# Fitting an antibody to a mixed patch on an OB-fold protein

The target is a bacterial OB-fold domain-containing protein from Salmonella enterica, and the sequence shown may be one domain of it. OB-folds are small beta-barrels, and many of them bind nucleic acids.

Target: MEGNIIRQVGHELYEFRDSSGTVYVDIDNKYWMGQTASPADKIHIKGEVDRGWDGIKIDVKNIQVMK

The binder is an antibody Fv with a heavy chain (HC) and a light chain (LC), each numbered sequentially from its first residue.

Starting binder: VH: QVQLQESGPGLVKPSETLSLTCTVSGGSVSDEDYVWGWIRQPPGKGLEWIGSINYSEDTLYNPSLKSRVTISVDTSKNQFSLKMNSMTAADTAVYYCARFFVGVIYSPDDDRDGLNHYWGQGTLVTVSS VL: QSALTQPPSVSGAPGQRVAISCTGSSADIDKYGPVHWYQQLPRTAPKLLIYGNFDRPSGVPDRFSGSQSGTSASLVITGLQPEDEADYFCQSFDSIAKAYVFGTGTKVTVL

The site poses a mixed chemical problem. Greasy side chains (target Ile5, Trp32, Met33, Val65) sit among polar ones (Asn29, Gln8, Gln64) and charged ones (Arg7, Lys30, Lys67). A stretch of target backbone from Gly34 to Ala37 also offers hydrogen bonds. A binder has to cover the grease, satisfy the polar groups and come close to that backbone, all in one pose.

Structures and binding outcomes alike are computer predictions, and nothing here has been measured. Each round tests its swaps on the reference, meaning the best design so far.

## CDR-H3 and CDR-L3 around Gly34 and Thr36

The first round combines HC I105V, HC G114R and LC F93W. In the starting design, HC Ile105 packs on target Thr36 and pairs its backbone with Ala37. HC Gly114 has no steady contact, and LC Phe93 lies on Met33, Gly34 and Gln35. The trio is expected to enhance affinity and becomes the reference. HC Val105 keeps the backbone pairing but not the Thr36 packing, HC Arg114 still touches nothing steadily, and LC Trp93 covers the same three residues. Tryptophan's larger aromatic surface may help, though the swaps are not separated.

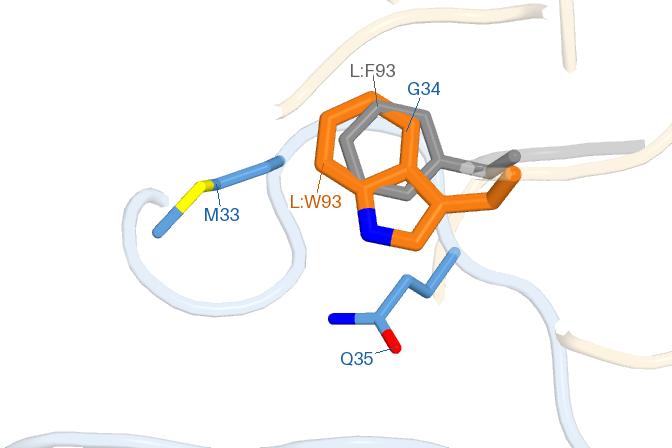
LC F93W near target Met33, Gly34 and Gln35, with the old side chain gray, the new one orange and target residues blue. Here and below, any dashes link polar atoms that lie close in one sampled model; some don't hold up in repeat predictions, and the text doesn't count them.

Next come HC F101Y and HC G103Y. HC Phe101 packs on Thr36 and hydrogen-bonds to it through its backbone, while HC Gly103 pairs backbone to backbone with Gln35 and Ala37. The double swap scores far below the reference, which stays. The modelled pose is different: HC Tyr101 has no steady contact, and HC Tyr103 packs on Ile56 instead. A bulky side chain probably does not fit where glycine lies against the target, but the pair leaves the blame shared.

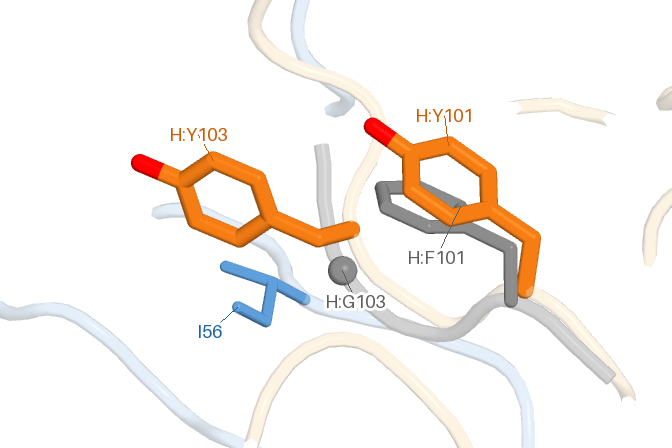
HC G103Y and F101Y near target Ile56, with the old binder laid onto the new pose.

## Position 35 in each chain

This round pairs HC V35E with LC V35N. Both valines make only marginal contact, the HC one with target Met33 and the LC one with Lys67. The result is predicted to be very harmful, and the reference is kept. The model finds no dependable placement for the variant, so there are no new contacts to read. Putting a charged side chain near greasy Met33 is one plausible problem, but the LC swap could matter as much.

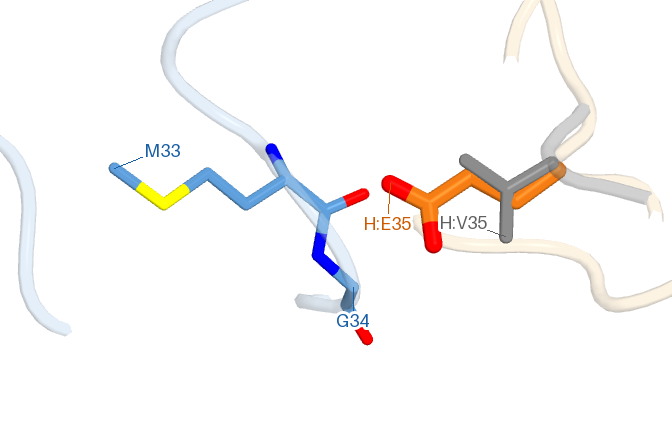
HC V35E near target Met33 and Gly34, laid onto the earlier design's pose.

## The Ile5 patch and the Gly34 backbone

HC V104L now arrives with HC L115I. HC Val104 packs on target Ile5 and Trp32, and HC Leu115 has no steady contact. Predicted affinity is higher, and this design becomes the reference. HC Leu104 gives up Trp32 but packs on Ile5, Arg7, Tyr14 and Ser38. HC Tyr55 also gains a side-chain hydrogen bond to Asn29. Leucine's extra length likely lets it cover more of the patch. HC Ile115 still touches nothing steadily, though its share is not isolated.

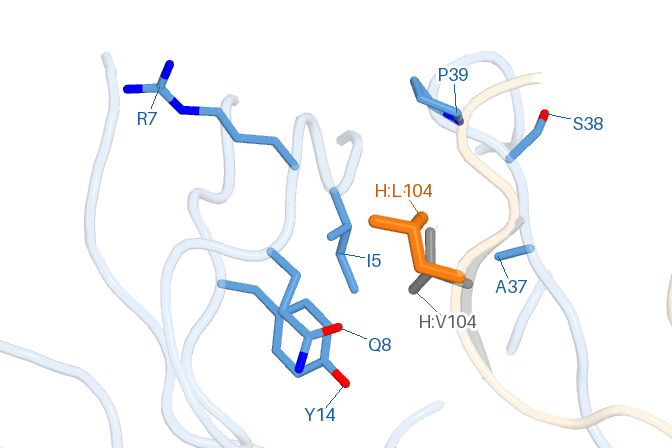
HC V104L near target Ile5, Arg7, Tyr14 and Ser38.

LC Y100F is tried alone. LC Tyr100 packs on target Gly34, and its side chain hydrogen-bonds to that residue's backbone. Removing one hydroxyl is expected to reduce affinity sharply, so the reference stands. LC Phe100 now packs on Trp53 rather than Gly34, and HC Tyr55 loses its hydrogen bond to Asn29. Phenylalanine cannot make the side-chain hydrogen bond that tyrosine made, which may loosen this corner.

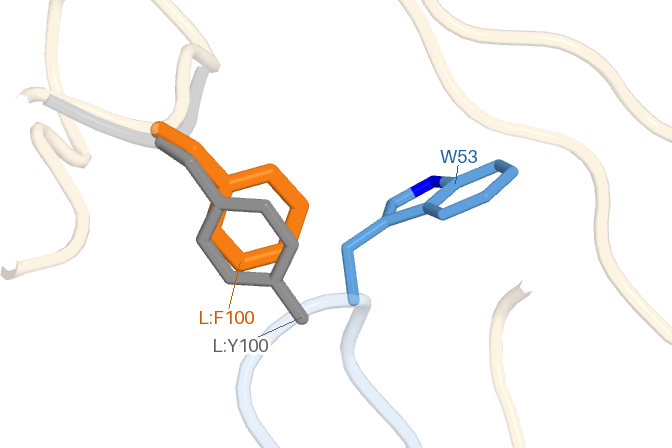
LC Y100F near target Trp53, with the old binder laid onto the new pose.

## CDR-H2 and CDR-L1 at Asn29 and Gln64

HC Y55V and LC D30S are tested together. HC Tyr55 packs on target Asn29 and hydrogen-bonds to it, while LC Asp30 hydrogen-bonds to Gln64 through its backbone and packs on Met66. By the model, the pair is much less likely to bind, and it is dropped. HC Val55 has no steady contact, and LC Ser30 moves to His11. Valine lacks tyrosine's ring and hydroxyl, but the loss cannot be divided between the two positions.

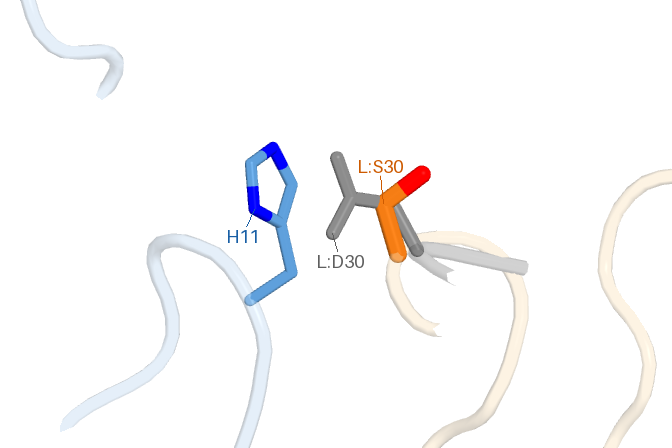
LC D30S near target His11, with the old binder laid onto the new pose.

LC D30E then tests the light-chain position alone, starting from the same Gln64 and Met66 contacts. It scores far below the reference, which is unchanged. LC Glu30 only grazes those two residues. Since the charge is the same, the added length is the likelier culprit.

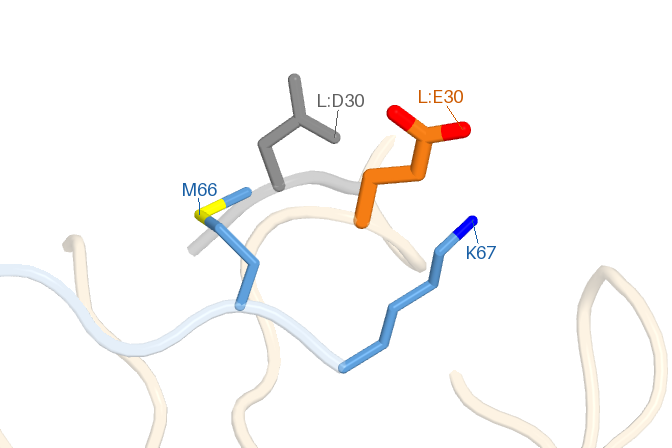
LC D30E near target Met66 and Lys67.

The following round joins LC G33N and LC N53R. LC Gly33 brushes target Val65 and Lys67, and LC Asn53 brushes Lys67. The pair is predicted to be very harmful, leaving the reference in place. The pose shifts: LC Asn33 now skims Asp54 and LC Arg53 skims Leu13. On the heavy chain, Glu32 loses its hydrogen bond to His11, Tyr55 its bond to Asn29, and Tyr106 its packing on Gln8. Arginine's positive charge would be unwelcome near Lys67, although LC G33N may contribute too.

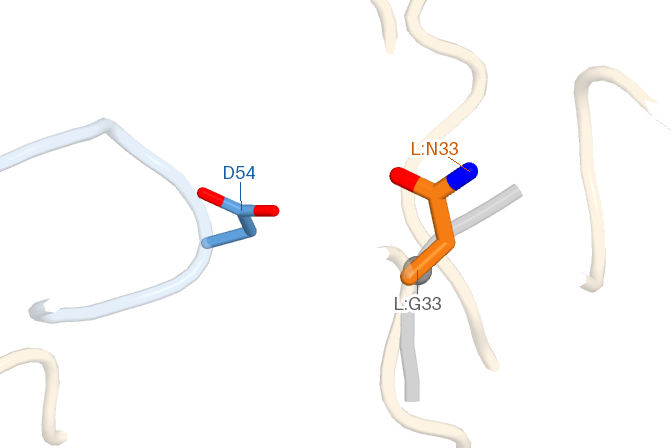
LC G33N near target Asp54, with the old binder laid onto the new pose.

## CDR-H3 from Gln8 to Ala37

HC G103D puts a single swap at the glycine whose backbone pairs with target Gln35 and Ala37. Predicted affinity is far lower, and the reference stays. No dependable placement emerges, so no new contacts can be described. Aspartate adds both bulk and charge where glycine has neither, and either could disturb the close backbone approach.

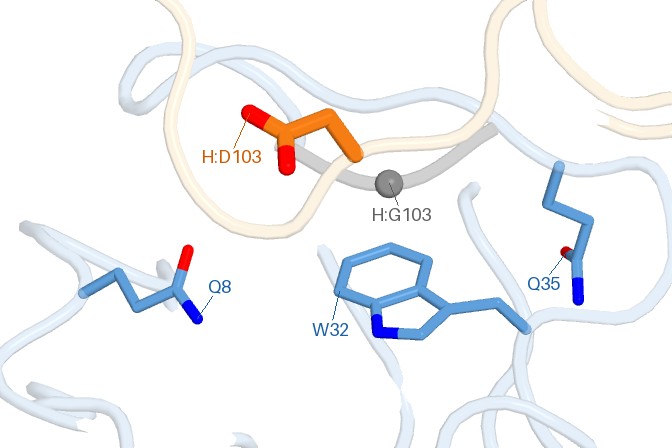
HC G103D near target Gln8, Trp32 and Gln35, laid onto the earlier design's pose.

A triple follows: HC Y55G, HC Y106L and LC Y100F. HC Tyr55 packs on and hydrogen-bonds to Asn29, HC Tyr106 packs on Gln8, and LC Tyr100 packs on Gly34 and hydrogen-bonds to its backbone. Together they look harmless, scoring about level with the reference, and are not carried forward. HC Gly55 touches nothing steadily, HC Leu106 stays on Gln8, and LC Phe100 stays on Gly34 without the hydrogen bond. HC Leu104 gains Trp32 and Ala37. That added greasy contact may offset the lost polar ones. LC Y100F, so costly alone, evidently depends on its company.

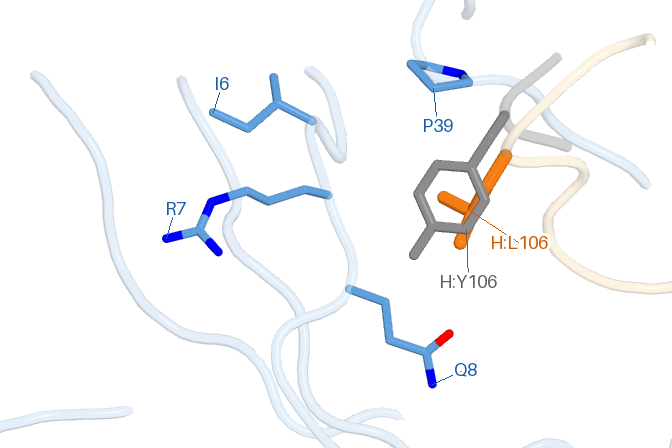
HC Y106L near target Arg7, Gln8 and Pro39.

HC V29I and HC D109G change two residues that have no steady contact with the target. The pair is expected to reduce affinity, by a plain margin, and the reference remains. Neither new residue gains a steady contact, so the interface does not explain the drop.

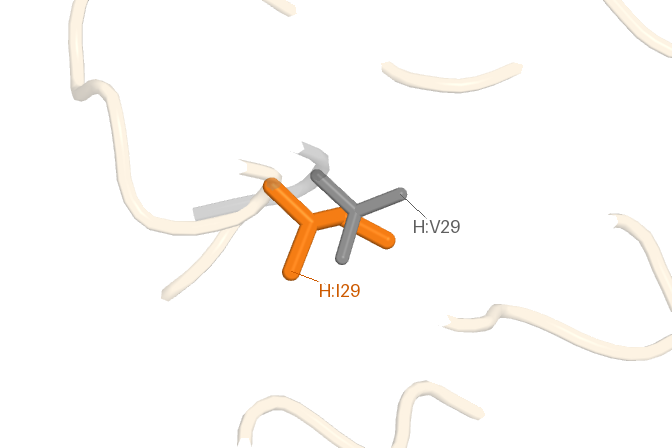
HC V29I, with no target residue close enough to be drawn.

## CDR-L1 at Val65 and CDR-H3 at Thr36

LC P34S replaces a proline that packs on target Val65 and Met66. The variant is predicted to be strongly harmful and is set aside. LC Ser34 only skims Thr36, Asp41, Val65 and Lys67, and HC Tyr55 loses its hydrogen bond to Asn29. Serine is smaller and more polar, which probably suits the greasy Val65 and Met66 less well.

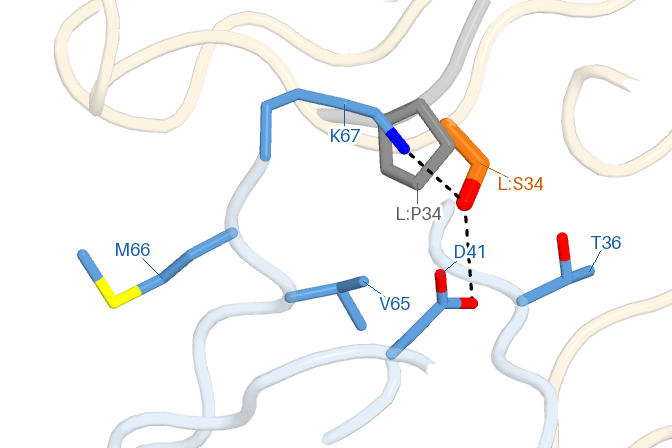
LC P34S near target Thr36, Asp41, Val65, Met66 and Lys67.

HC D58P and HC F101Y come next. HC Asp58 lightly touches target Lys30, and HC Phe101 packs on Thr36. The pair scores far below the reference, which stays. The variant has no dependable placement. Proline removes a negative charge near positive Lys30, which may hurt, but HC F101Y is again present and again not isolated.

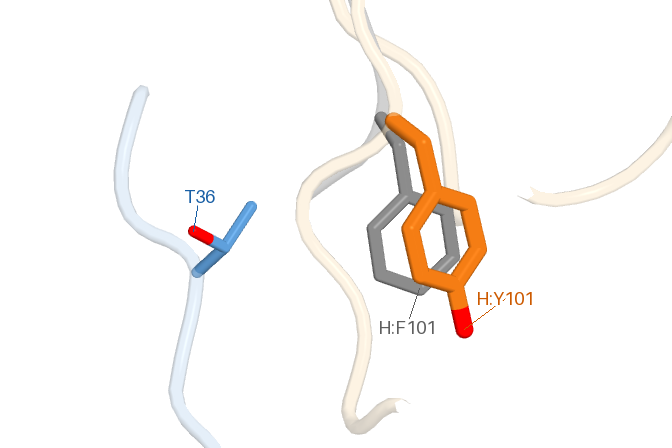
HC F101Y near target Thr36, laid onto the earlier design's pose.

## CDR-L3 from Met33 to Gln64

LC W93H and LC S95Q alter neighboring contacts. LC Trp93 packs on target Met33, Gly34 and Gln35, while LC Ser95 packs on and hydrogen-bonds to Gln64. The double swap is much less likely to bind, by the model, and the reference holds. The pose shifts. LC His93 keeps Met33 and Gln35 but not Gly34, and the LC Gln95 side chain hydrogen-bonds to the backbone of Ile63 instead. Histidine is smaller and more polar than tryptophan, so it probably covers Met33 less well, though LC S95Q may share the blame.

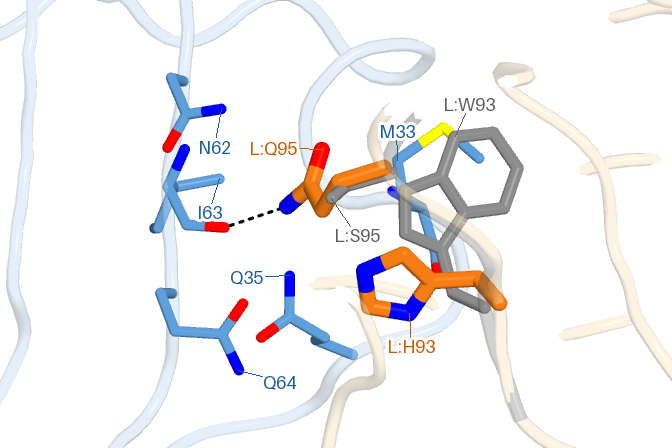
LC W93H and S95Q near target Met33, Gln35, Ile63 and Gln64, with the old binder laid onto the new pose.

## CDR-H3 at Gln8

HC Y106L, seen earlier within a triple, is now tested alone. HC Tyr106 packs on target Gln8. The swap is predicted to be helpful and becomes the reference. HC Leu106 packs on Gln8 just as tyrosine did, so the local contact does not explain the gain. Elsewhere, the HC Tyr55 side chain trades its hydrogen bond to Asn29 for bonds to Asp28 and the backbone of Lys30, which may help.

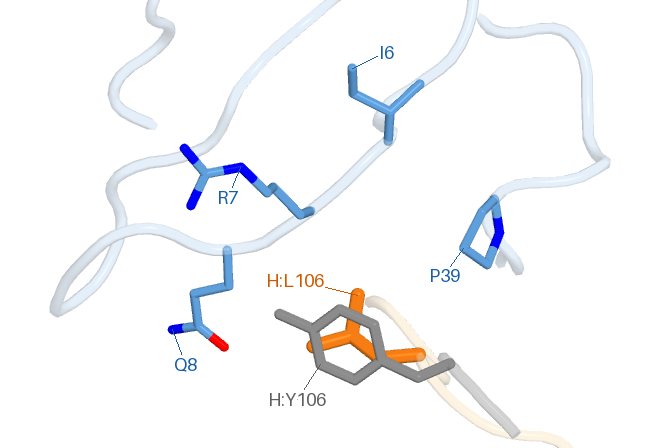
HC Y106L near target Arg7, Gln8 and Pro39.

## CDR-H1 at Asn29 and CDR-H3 at Gly34

HC D33R is joined by HC V102T. HC Asp33 skims target Asn29, and HC Val102 packs on Gly34. Predicted affinity is far lower, and the reference stays. HC Arg33 has no steady contact. HC Thr102 actually gains, packing on Trp32 and Gly34 while its side chain hydrogen-bonds to the backbones of Trp32, Gly34 and Gln35. HC Tyr55, however, loses its bonds to Asp28 and Lys30, a plausible cost that the new contacts do not repay.

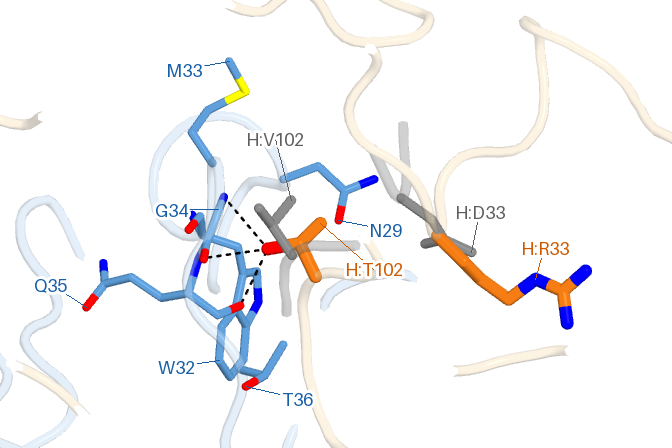
HC V102T and D33R near target Asn29, Trp32, Gly34 and Gln35.

HC G103Y and LC Y100Q revisit two familiar positions. HC Gly103 pairs its backbone with target Gln35 and Ala37, and LC Tyr100 packs on Gly34 and hydrogen-bonds to its backbone. The pair is expected to reduce affinity severely and is not kept. In a different pose, HC Tyr103 packs on Tyr24, and the LC Gln100 side chain hydrogen-bonds to the backbone of Trp53. Bulk at position 103 again seems incompatible with the paired backbones, though LC Y100Q may add to the loss.

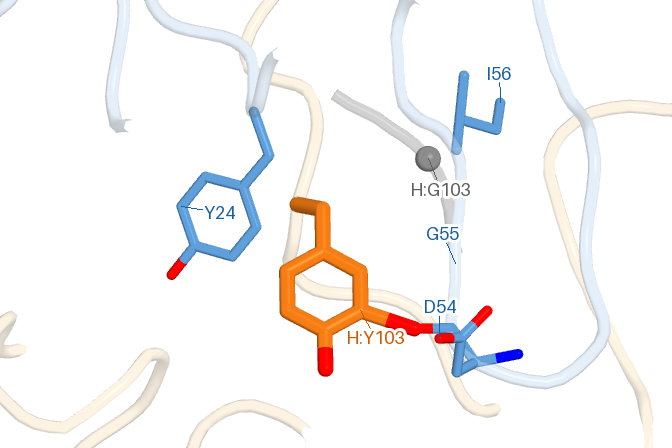
HC G103Y near target Tyr24, Asp54, Gly55 and Ile56, with the old binder laid onto the new pose.

## The final design

The best design is the reference set by HC Y106L. It carries HC V104L, I105V, Y106L, G114R and L115I, plus LC F93W. By the model, it is far more likely to bind than the starting design.

Final binder: VH: QVQLQESGPGLVKPSETLSLTCTVSGGSVSDEDYVWGWIRQPPGKGLEWIGSINYSEDTLYNPSLKSRVTISVDTSKNQFSLKMNSMTAADTAVYYCARFFVGLVLSPDDDRDRINHYWGQGTLVTVSS VL: QSALTQPPSVSGAPGQRVAISCTGSSADIDKYGPVHWYQQLPRTAPKLLIYGNFDRPSGVPDRFSGSQSGTSASLVITGLQPEDEADYFCQSWDSIAKAYVFGTGTKVTVL

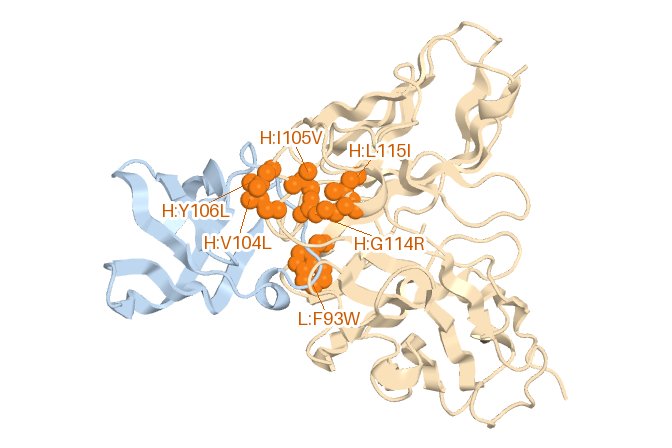
The whole final complex, target pale blue and binder pale orange, with the side chains that differ from the start as orange spheres.

## What this target wants from a binder

The predictions favor a CDR-H3 that lies close to the target backbone. HC position 103 should stay glycine: aspartate alone fares very badly, as do both pairs containing tyrosine. Beside it, HC 104 favors a longer greasy side chain such as leucine against Ile5 and Tyr14, and HC 106 favors leucine over tyrosine on Gln8. HC Phe101 is best left on Thr36, since both pairs that make it tyrosine fail, though neither isolates it.

On the light chain, a broad aromatic at 93 suits Met33, Gly34 and Gln35, with the caveat that tryptophan was never tested alone. Position 30 wants the short aspartate beside Gln64, and position 34 wants proline against Val65. Tyrosine at 100 is the safer choice at Gly34, although phenylalanine is tolerated in one combination. HC Tyr55 offers useful hydrogen bonds near Asn29, but its own worth remains unproven.

What to avoid is bulk at HC Gly103, extra length at LC Asp30 and a small polar residue at LC Pro34. Polar swaps at the two Val35 positions, and added positive charge at HC 33 or LC 53, also look risky, though each was tested only alongside another change.